Researcher: A proline stands out in the tail of our target, a DUF503 domain-containing protein from Aquificaceae, just beyond a sheet with hydrophobic side chains.

The target reads: MVVGVLMVELFMPENSSLKEKRYYMRSIKDRLRNQFNVSVAEIDHQDKWQRSSIAVVCAGSEYSYVQETLGKVRNFLDRNFPELIMSFKDKYLTPDM

The starting 84-residue minibinder reads: MSKKEKLKSQIVKLLEKIVKKMREEKDEEIPKKIFKGLMGLQEPFQKVSKDPSVENLKKLLKELKKLAKKFGIDVSDIEFEEEQ

The predicted pose of the binder on its target:
Amino acid sequence: MVVGVLMVELFMPENSSLKEKRYYMRSIKDRLRNQFNVSVAEIDHQDKWQRSSIAVVCAGSEYSYVQETLGKVRNFLDRNFPELIMSFKDKYLTPDM
Amino acid sequence: MSKKEKLKSQIVKLLEKIVKKMREEKDEEIPKKIFKGLMGLQEPFQKVSKDPSVENLKKLLKELKKLAKKFGIDVSDIEFEEEQ
Repeated sequence: MVVGVLMVELFMPENSSLKEKRYYMRSIKDRLRNQFNVSVAEIDHQDKWQRSSIAVVCAGSEYSYVQETLGKVRNFLDRNFPELIMSFKDKYLTPDM
Repeated sequence: MSKKEKLKSQIVKLLEKIVKKMREEKDEEIPKKIFKGLMGLQEPFQKVSKDPSVENLKKLLKELKKLAKKFGIDVSDIEFEEEQ
């Protein structure tokens, strides 16, 4: 069993309210959940209009499946929201299974 | 099935439940808290990765059960009982 986490730092300089940010973030999170077998959580900057930190979490029996899924997520975000992405960081929780 | 294999199977089953809870929850605070709980267990995960002893597997399973119970995840089908 592998749990993979893709950490995404987002910057949305044109937002002028938390309501605008929440609308953007709902759209991004819904698209991720609909297209990939992942869980998505906003983990920091909930009170910031222009920033968000999200964790995209994938669990699977094989490392290659998890890595491929998170890679597809990364490619999706780069293709559809390139102007919002500040950084990506991978982390894996891998019990020796 | 060996004791190690049973413990590993139960850890896998419980991780799947925890991640599924994160996916299904509509309250944005719950997935955030679960995620932070999982990251707080990074050391037990690393110990099992380096040394998958029965002791380290039991410790990880215990911590995962505690996390799951905190968020109302059903652990009744996780058969490992504490020793005493």

Modeller: Every structure and every shift in binding here is computed, and none has been checked by measurement. Swaps are in the binder, and each design is compared with the incumbent, the best so far.

Researcher: Is F35T, in helix 2, a stronger binder, a weaker one, or no change?

Modeller: No change is predicted. An aromatic ring becomes a small polar group, but neither version docks convincingly, so the start remains the incumbent.

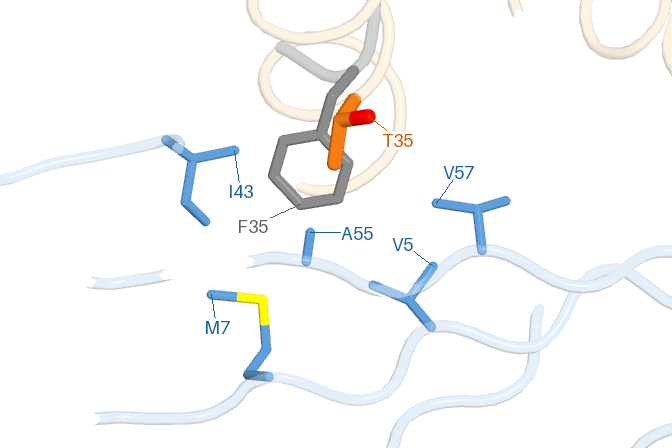
F35T near target Val5, Ile43 and Val57, with the old side chain gray, the new orange and target residues blue. Each close-up shows one of several predicted models, with close polar atoms joined by dashes; the description keeps to bonds found in a majority of the models.

Researcher: Would V12D with L15Y, in helix 1, hurt the grip?

Modeller: Yes, it is predicted to weaken. Charge and a phenol replace hydrocarbon, though without a reliable pose I cannot blame either.

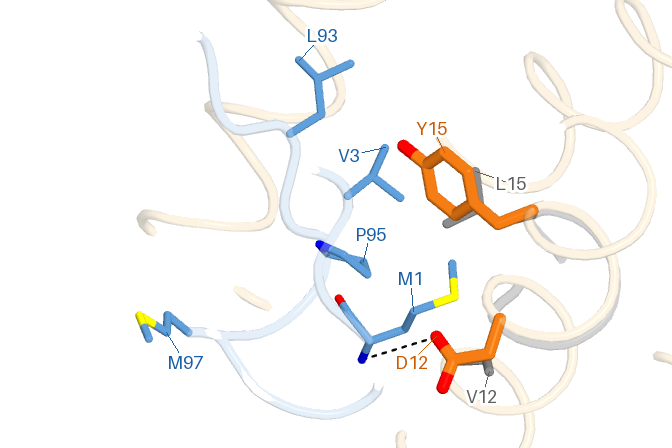
V12D and L15Y near target Met1, Val3 and Pro95.

Researcher: Do K8W, E16V and L38Y disrupt association?

Modeller: Yes, in the prediction. Helix 1 trades charges for hydrophobic groups and helix 2 gains a ring, yet the docking stays uncertain.

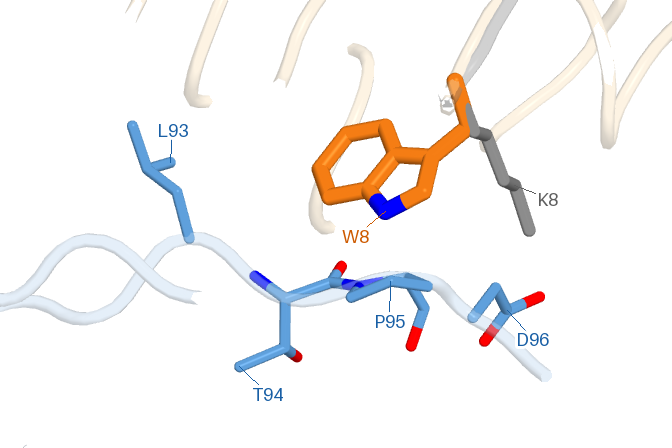
K8W near target Pro95 and Asp96, with the old binder laid onto the new pose.

Researcher: Up, down or flat after R23K, in helix 1?

Modeller: Flat, as modelled. The positive charge is conserved, and the binder still has no settled position.

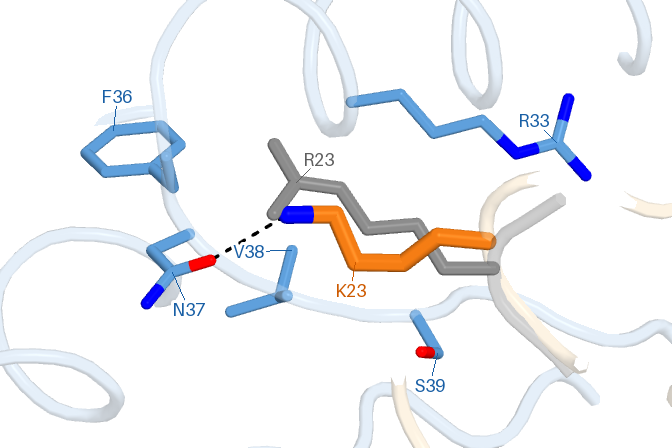
R23K near target Arg33, Asn37 and Ser39.

Researcher: How would you describe the impact of K8M, L15W and V19K?

Modeller: Negative, the prediction suggests. Bulk and charge move around helix 1, with no dependable contacts to explain the decline.

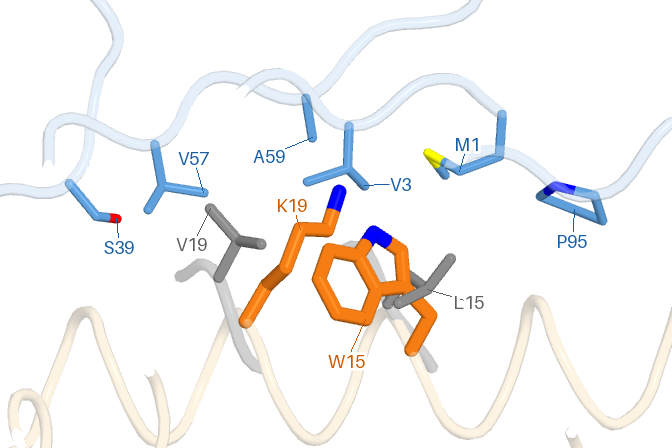
L15W and V19K near target Met1, Val3 and Val57.

Researcher: Is binding lost with E28K and F35W?

Modeller: Yes, predicted binding declines. Helix 2 gets a reversed charge and a larger ring, and the pose remains unresolved. The start still leads.

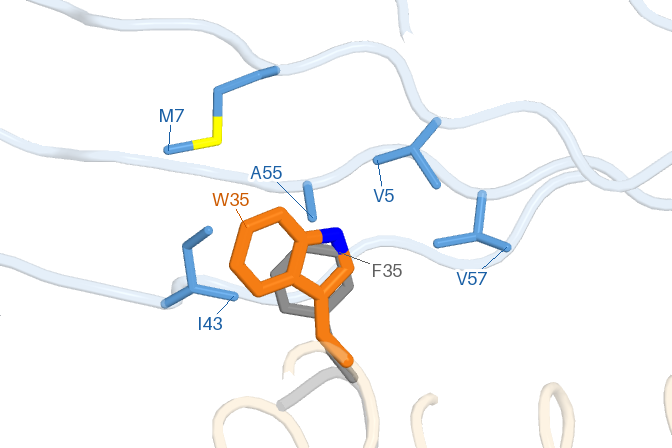
F35W near target Val5, Met7 and Ile43.

Researcher: Stronger, weaker or unchanged with I11S, in helix 1?

Modeller: Predicted stronger, making it the incumbent. A credible pose emerges, with binder Ser11 against target Pro95. Perhaps the smaller side chain lets the tail approach.

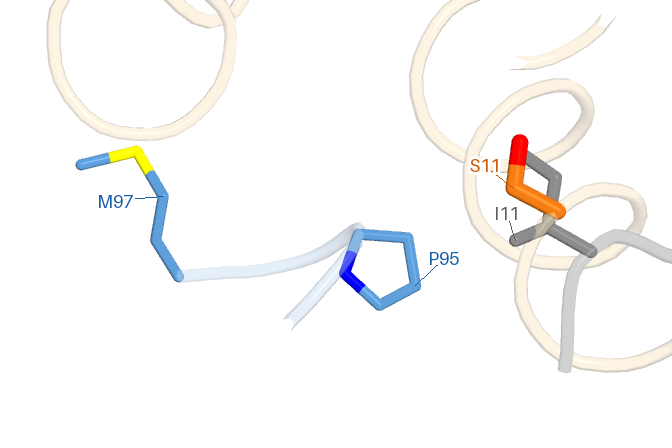
I11S beside target Pro95 and Met97.

Researcher: Would S49R, in helix 2, hurt the grip?

Modeller: No, it is expected to improve it, and the swap stays. Serine only grazes target Met97, whereas arginine's long side chain lies against Pro95. Binder Lys8, Val12 and Met39 also reach target Met1, Ser61 and Val5, respectively.

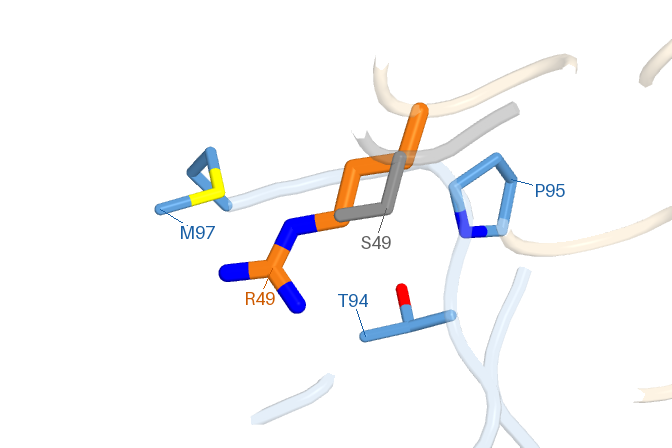
S49R beside target Thr94, Pro95 and Met97.

Researcher: Do E16A, M39L and L57F disrupt association?

Modeller: Yes, as modelled, so they are dropped. Binder Met39 rests on target Val5 and Leu93, while leucine merely brushes Lys91. Binder Ala16 makes little contact, like the glutamate before it, and Phe57 in helix 3 reaches target Pro95. Binder Arg23 loses its hydrogen bond to target Arg33's backbone. The losses may outweigh the new ring contact.

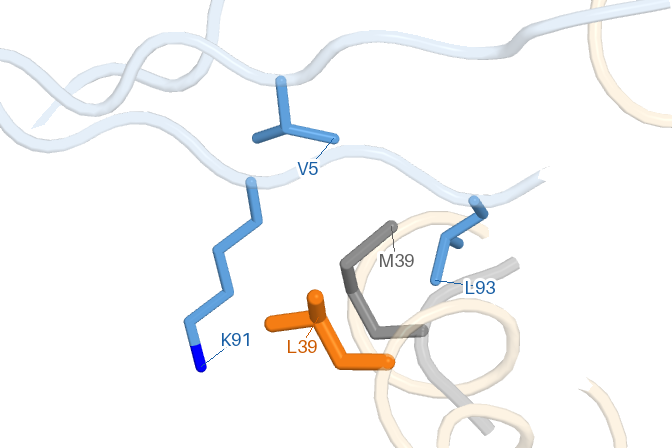
M39L beside target Val5, Lys91 and Leu93.

Researcher: Up, down or flat after F35I, K36L and Q42D, all in helix 2?

Modeller: Up, by prediction, and all three carry forward. The pose shifts. Binder Ile35 keeps just target Val57 from phenylalanine's broader patch, while Leu36 meets target Ile43, which lysine did not hold. Binder Asp42 forms a salt bridge with target Lys91 where glutamine made a hydrogen bond. The hydrophobic and charge pairings both look suitable, but the credit is shared.

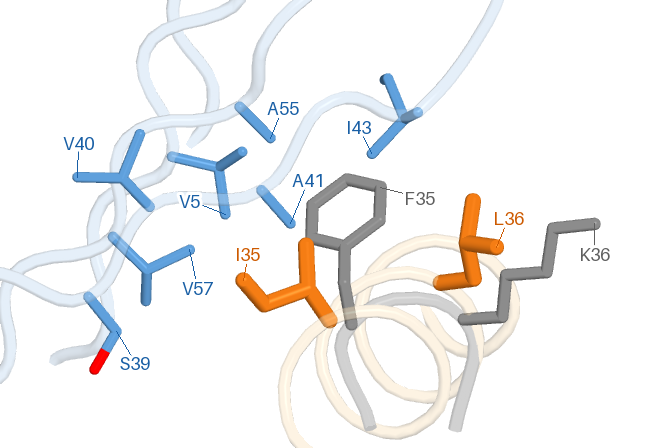
F35I and K36L beside target Ile43 and Val57.

Researcher: What is the impact of V12I with M39S?

Modeller: Most likely negative for predicted binding, so neither stays. Binder residue 12 touches target Pro95 either way. Binder Met39, however, nestles against target Val5, Met7 and Ile43, a patch serine scarcely reaches. The salt bridge to target Lys91 also goes. I suspect the small polar side chain leaves that patch underfilled.

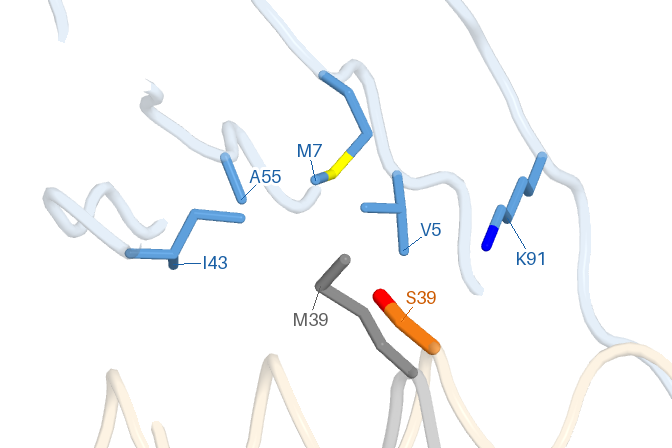
M39S beside target Val5, Met7 and Ile43.

Researcher: Is binding lost with Q46V and V48Y, in helix 2?

Modeller: No, predicted binding is preserved, and the incumbent holds. Binder Tyr48 covers target Pro95, which valine only skimmed, and hydrogen-bonds to Met97's backbone. Meanwhile binder Val12 leaves that proline, and residue 46 loses its faint touch on target Tyr92. Gains and losses may cancel.

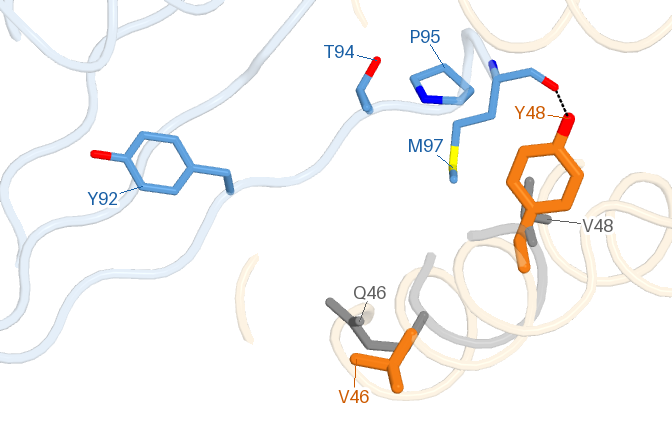
Q46V and V48Y beside target Tyr92, Pro95 and Met97.

Researcher: Stronger, weaker or unchanged with Q46E?

Modeller: Unchanged in the prediction, so glutamine stays. Glutamate gives up the same marginal contact with target Tyr92, suggesting this position contributes little.

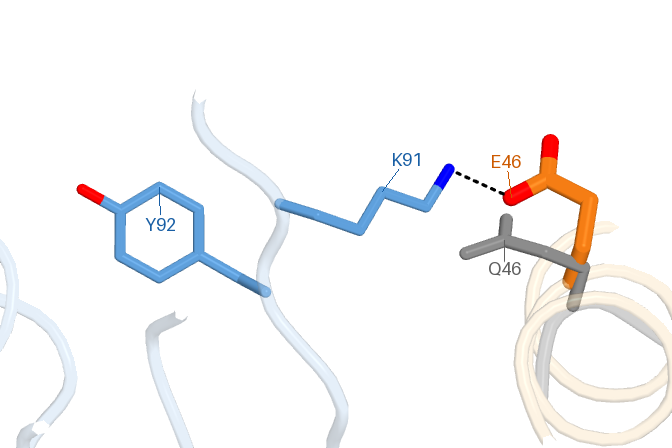
Q46E near target Lys91 and Tyr92.

Researcher: Would V19F with P31K hurt the grip?

Modeller: No, the modelled grip improves, and this becomes the incumbent. Binder Val19 touches just target Ala59, whereas phenylalanine also spans Met1, Val3 and Val57, a hydrophobic surface suited to a ring. Binder Lys31 reaches target Ala41, which proline did not, and may favor helix 2's geometry. Binder Lys8 gains a salt bridge with target Asp96. Neither swap can claim the gain alone.

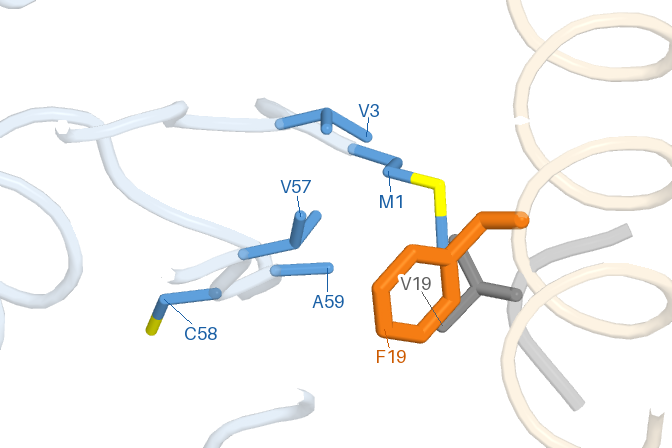
V19F beside target Met1, Val3, Val57 and Ala59.

Researcher: Do L15I, K31M and F45L disrupt association?

Modeller: Yes, severely in the prediction, so they are discarded. Binder Leu15 sits on target Val3 and Leu93, but isoleucine only glances off Met1 and Val3. Binder Leu45 keeps target Leu93 while losing phenylalanine's reach to Thr94 and Pro95. Binder Met31 adds target Ser39, but the salt bridge to Asp96 disappears. A looser hold on the tail plausibly explains much of this.

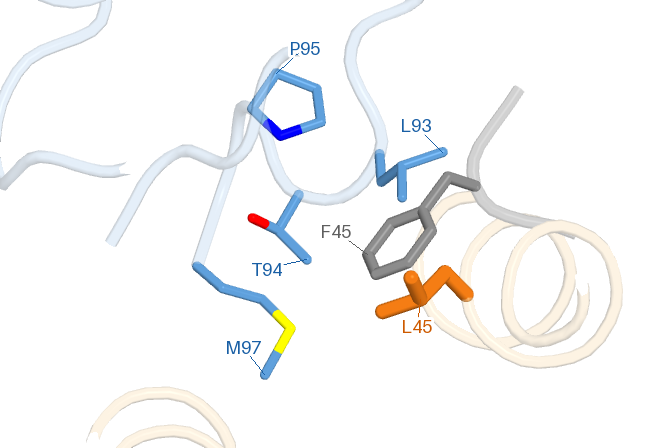
F45L beside target Leu93, Thr94 and Pro95.

Researcher: Up, down or flat after M39L alone?

Modeller: Flat, as computed, so methionine stays. Leucine retains target Val5 and Met7, exchanging Ile43 for Lys91. Binder Lys8 loses its salt bridge, while binder Lys32 gains a hydrogen bond to target Gln46. Leucine seems tolerable in this pose, so the earlier decline may reflect its companion swaps or the earlier pose.

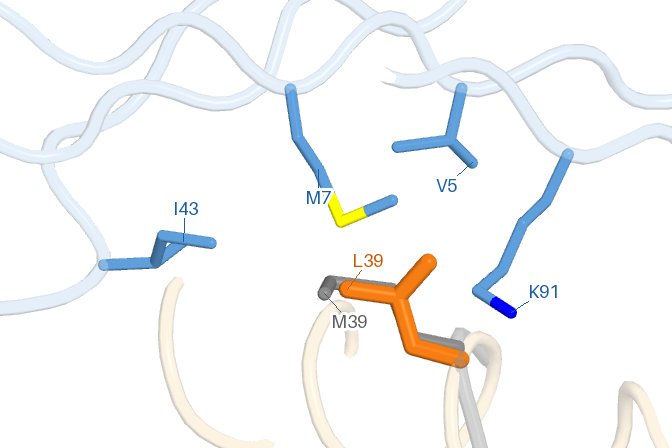
M39L beside target Val5, Met7, Ile43 and Lys91.

Researcher: And the impact of K8D with E28D?

Modeller: Strongly negative, the prediction says, and the incumbent stands. Binder Lys8 lies along target Pro95 and pairs with Asp96, whereas aspartate puts like charges together. Binder residue 28 trades light contact with target Arg33 and Ala41 for a salt bridge to Lys29. Binder Leu15 and Phe19 also slip off target Leu93 and Val3, respectively. Repulsion is a likely contributor, though it is not isolated.

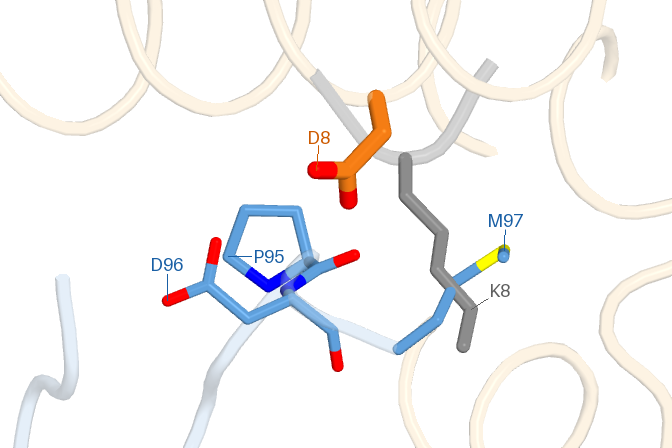
K8D beside target Pro95, Asp96 and Met97.

Researcher: Which design is best overall?

Modeller: The one carrying I11S, V19F, P31K, F35I, K36L, Q42D and S49R. It has a confident modelled interface and far better predicted binding than the start.

Its sequence is: MSKKEKLKSQSVKLLEKIFKKMREEKDEEIKKKIILGLMGLDEPFQKVRKDPSVENLKKLLKELKKLAKKFGIDVSDIEFEEEQ

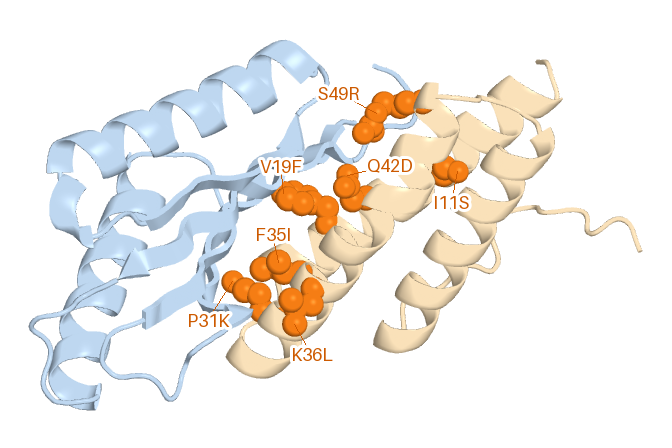
The whole final complex, with the target pale blue, the binder pale orange and side chains that differ from the start as orange spheres.

Researcher: What does this target want from a binder?

Modeller: The predictions favor hydrophobic side chains from helices 1 and 2 across its sheet. Binder Phe19 covers target Met1, Val3, Val57 and Ala59, with Leu15, Ile35 and Leu36 extending the cover. Binder position 39 suits methionine or leucine against target Val5 and Met7.

Around target Pro95, they favor a small residue at binder position 11, a ring at 45, and Arg49, which hydrogen-bonds to the backbone of target Tyr92 and Thr94. Charges should complement: binder Lys8 with target Asp96, and binder Asp42 with target Lys91. Avoid an acid at binder position 8, serine at 39, and reshaping Leu15 or shrinking Phe45, though each of these warnings comes from combined swaps.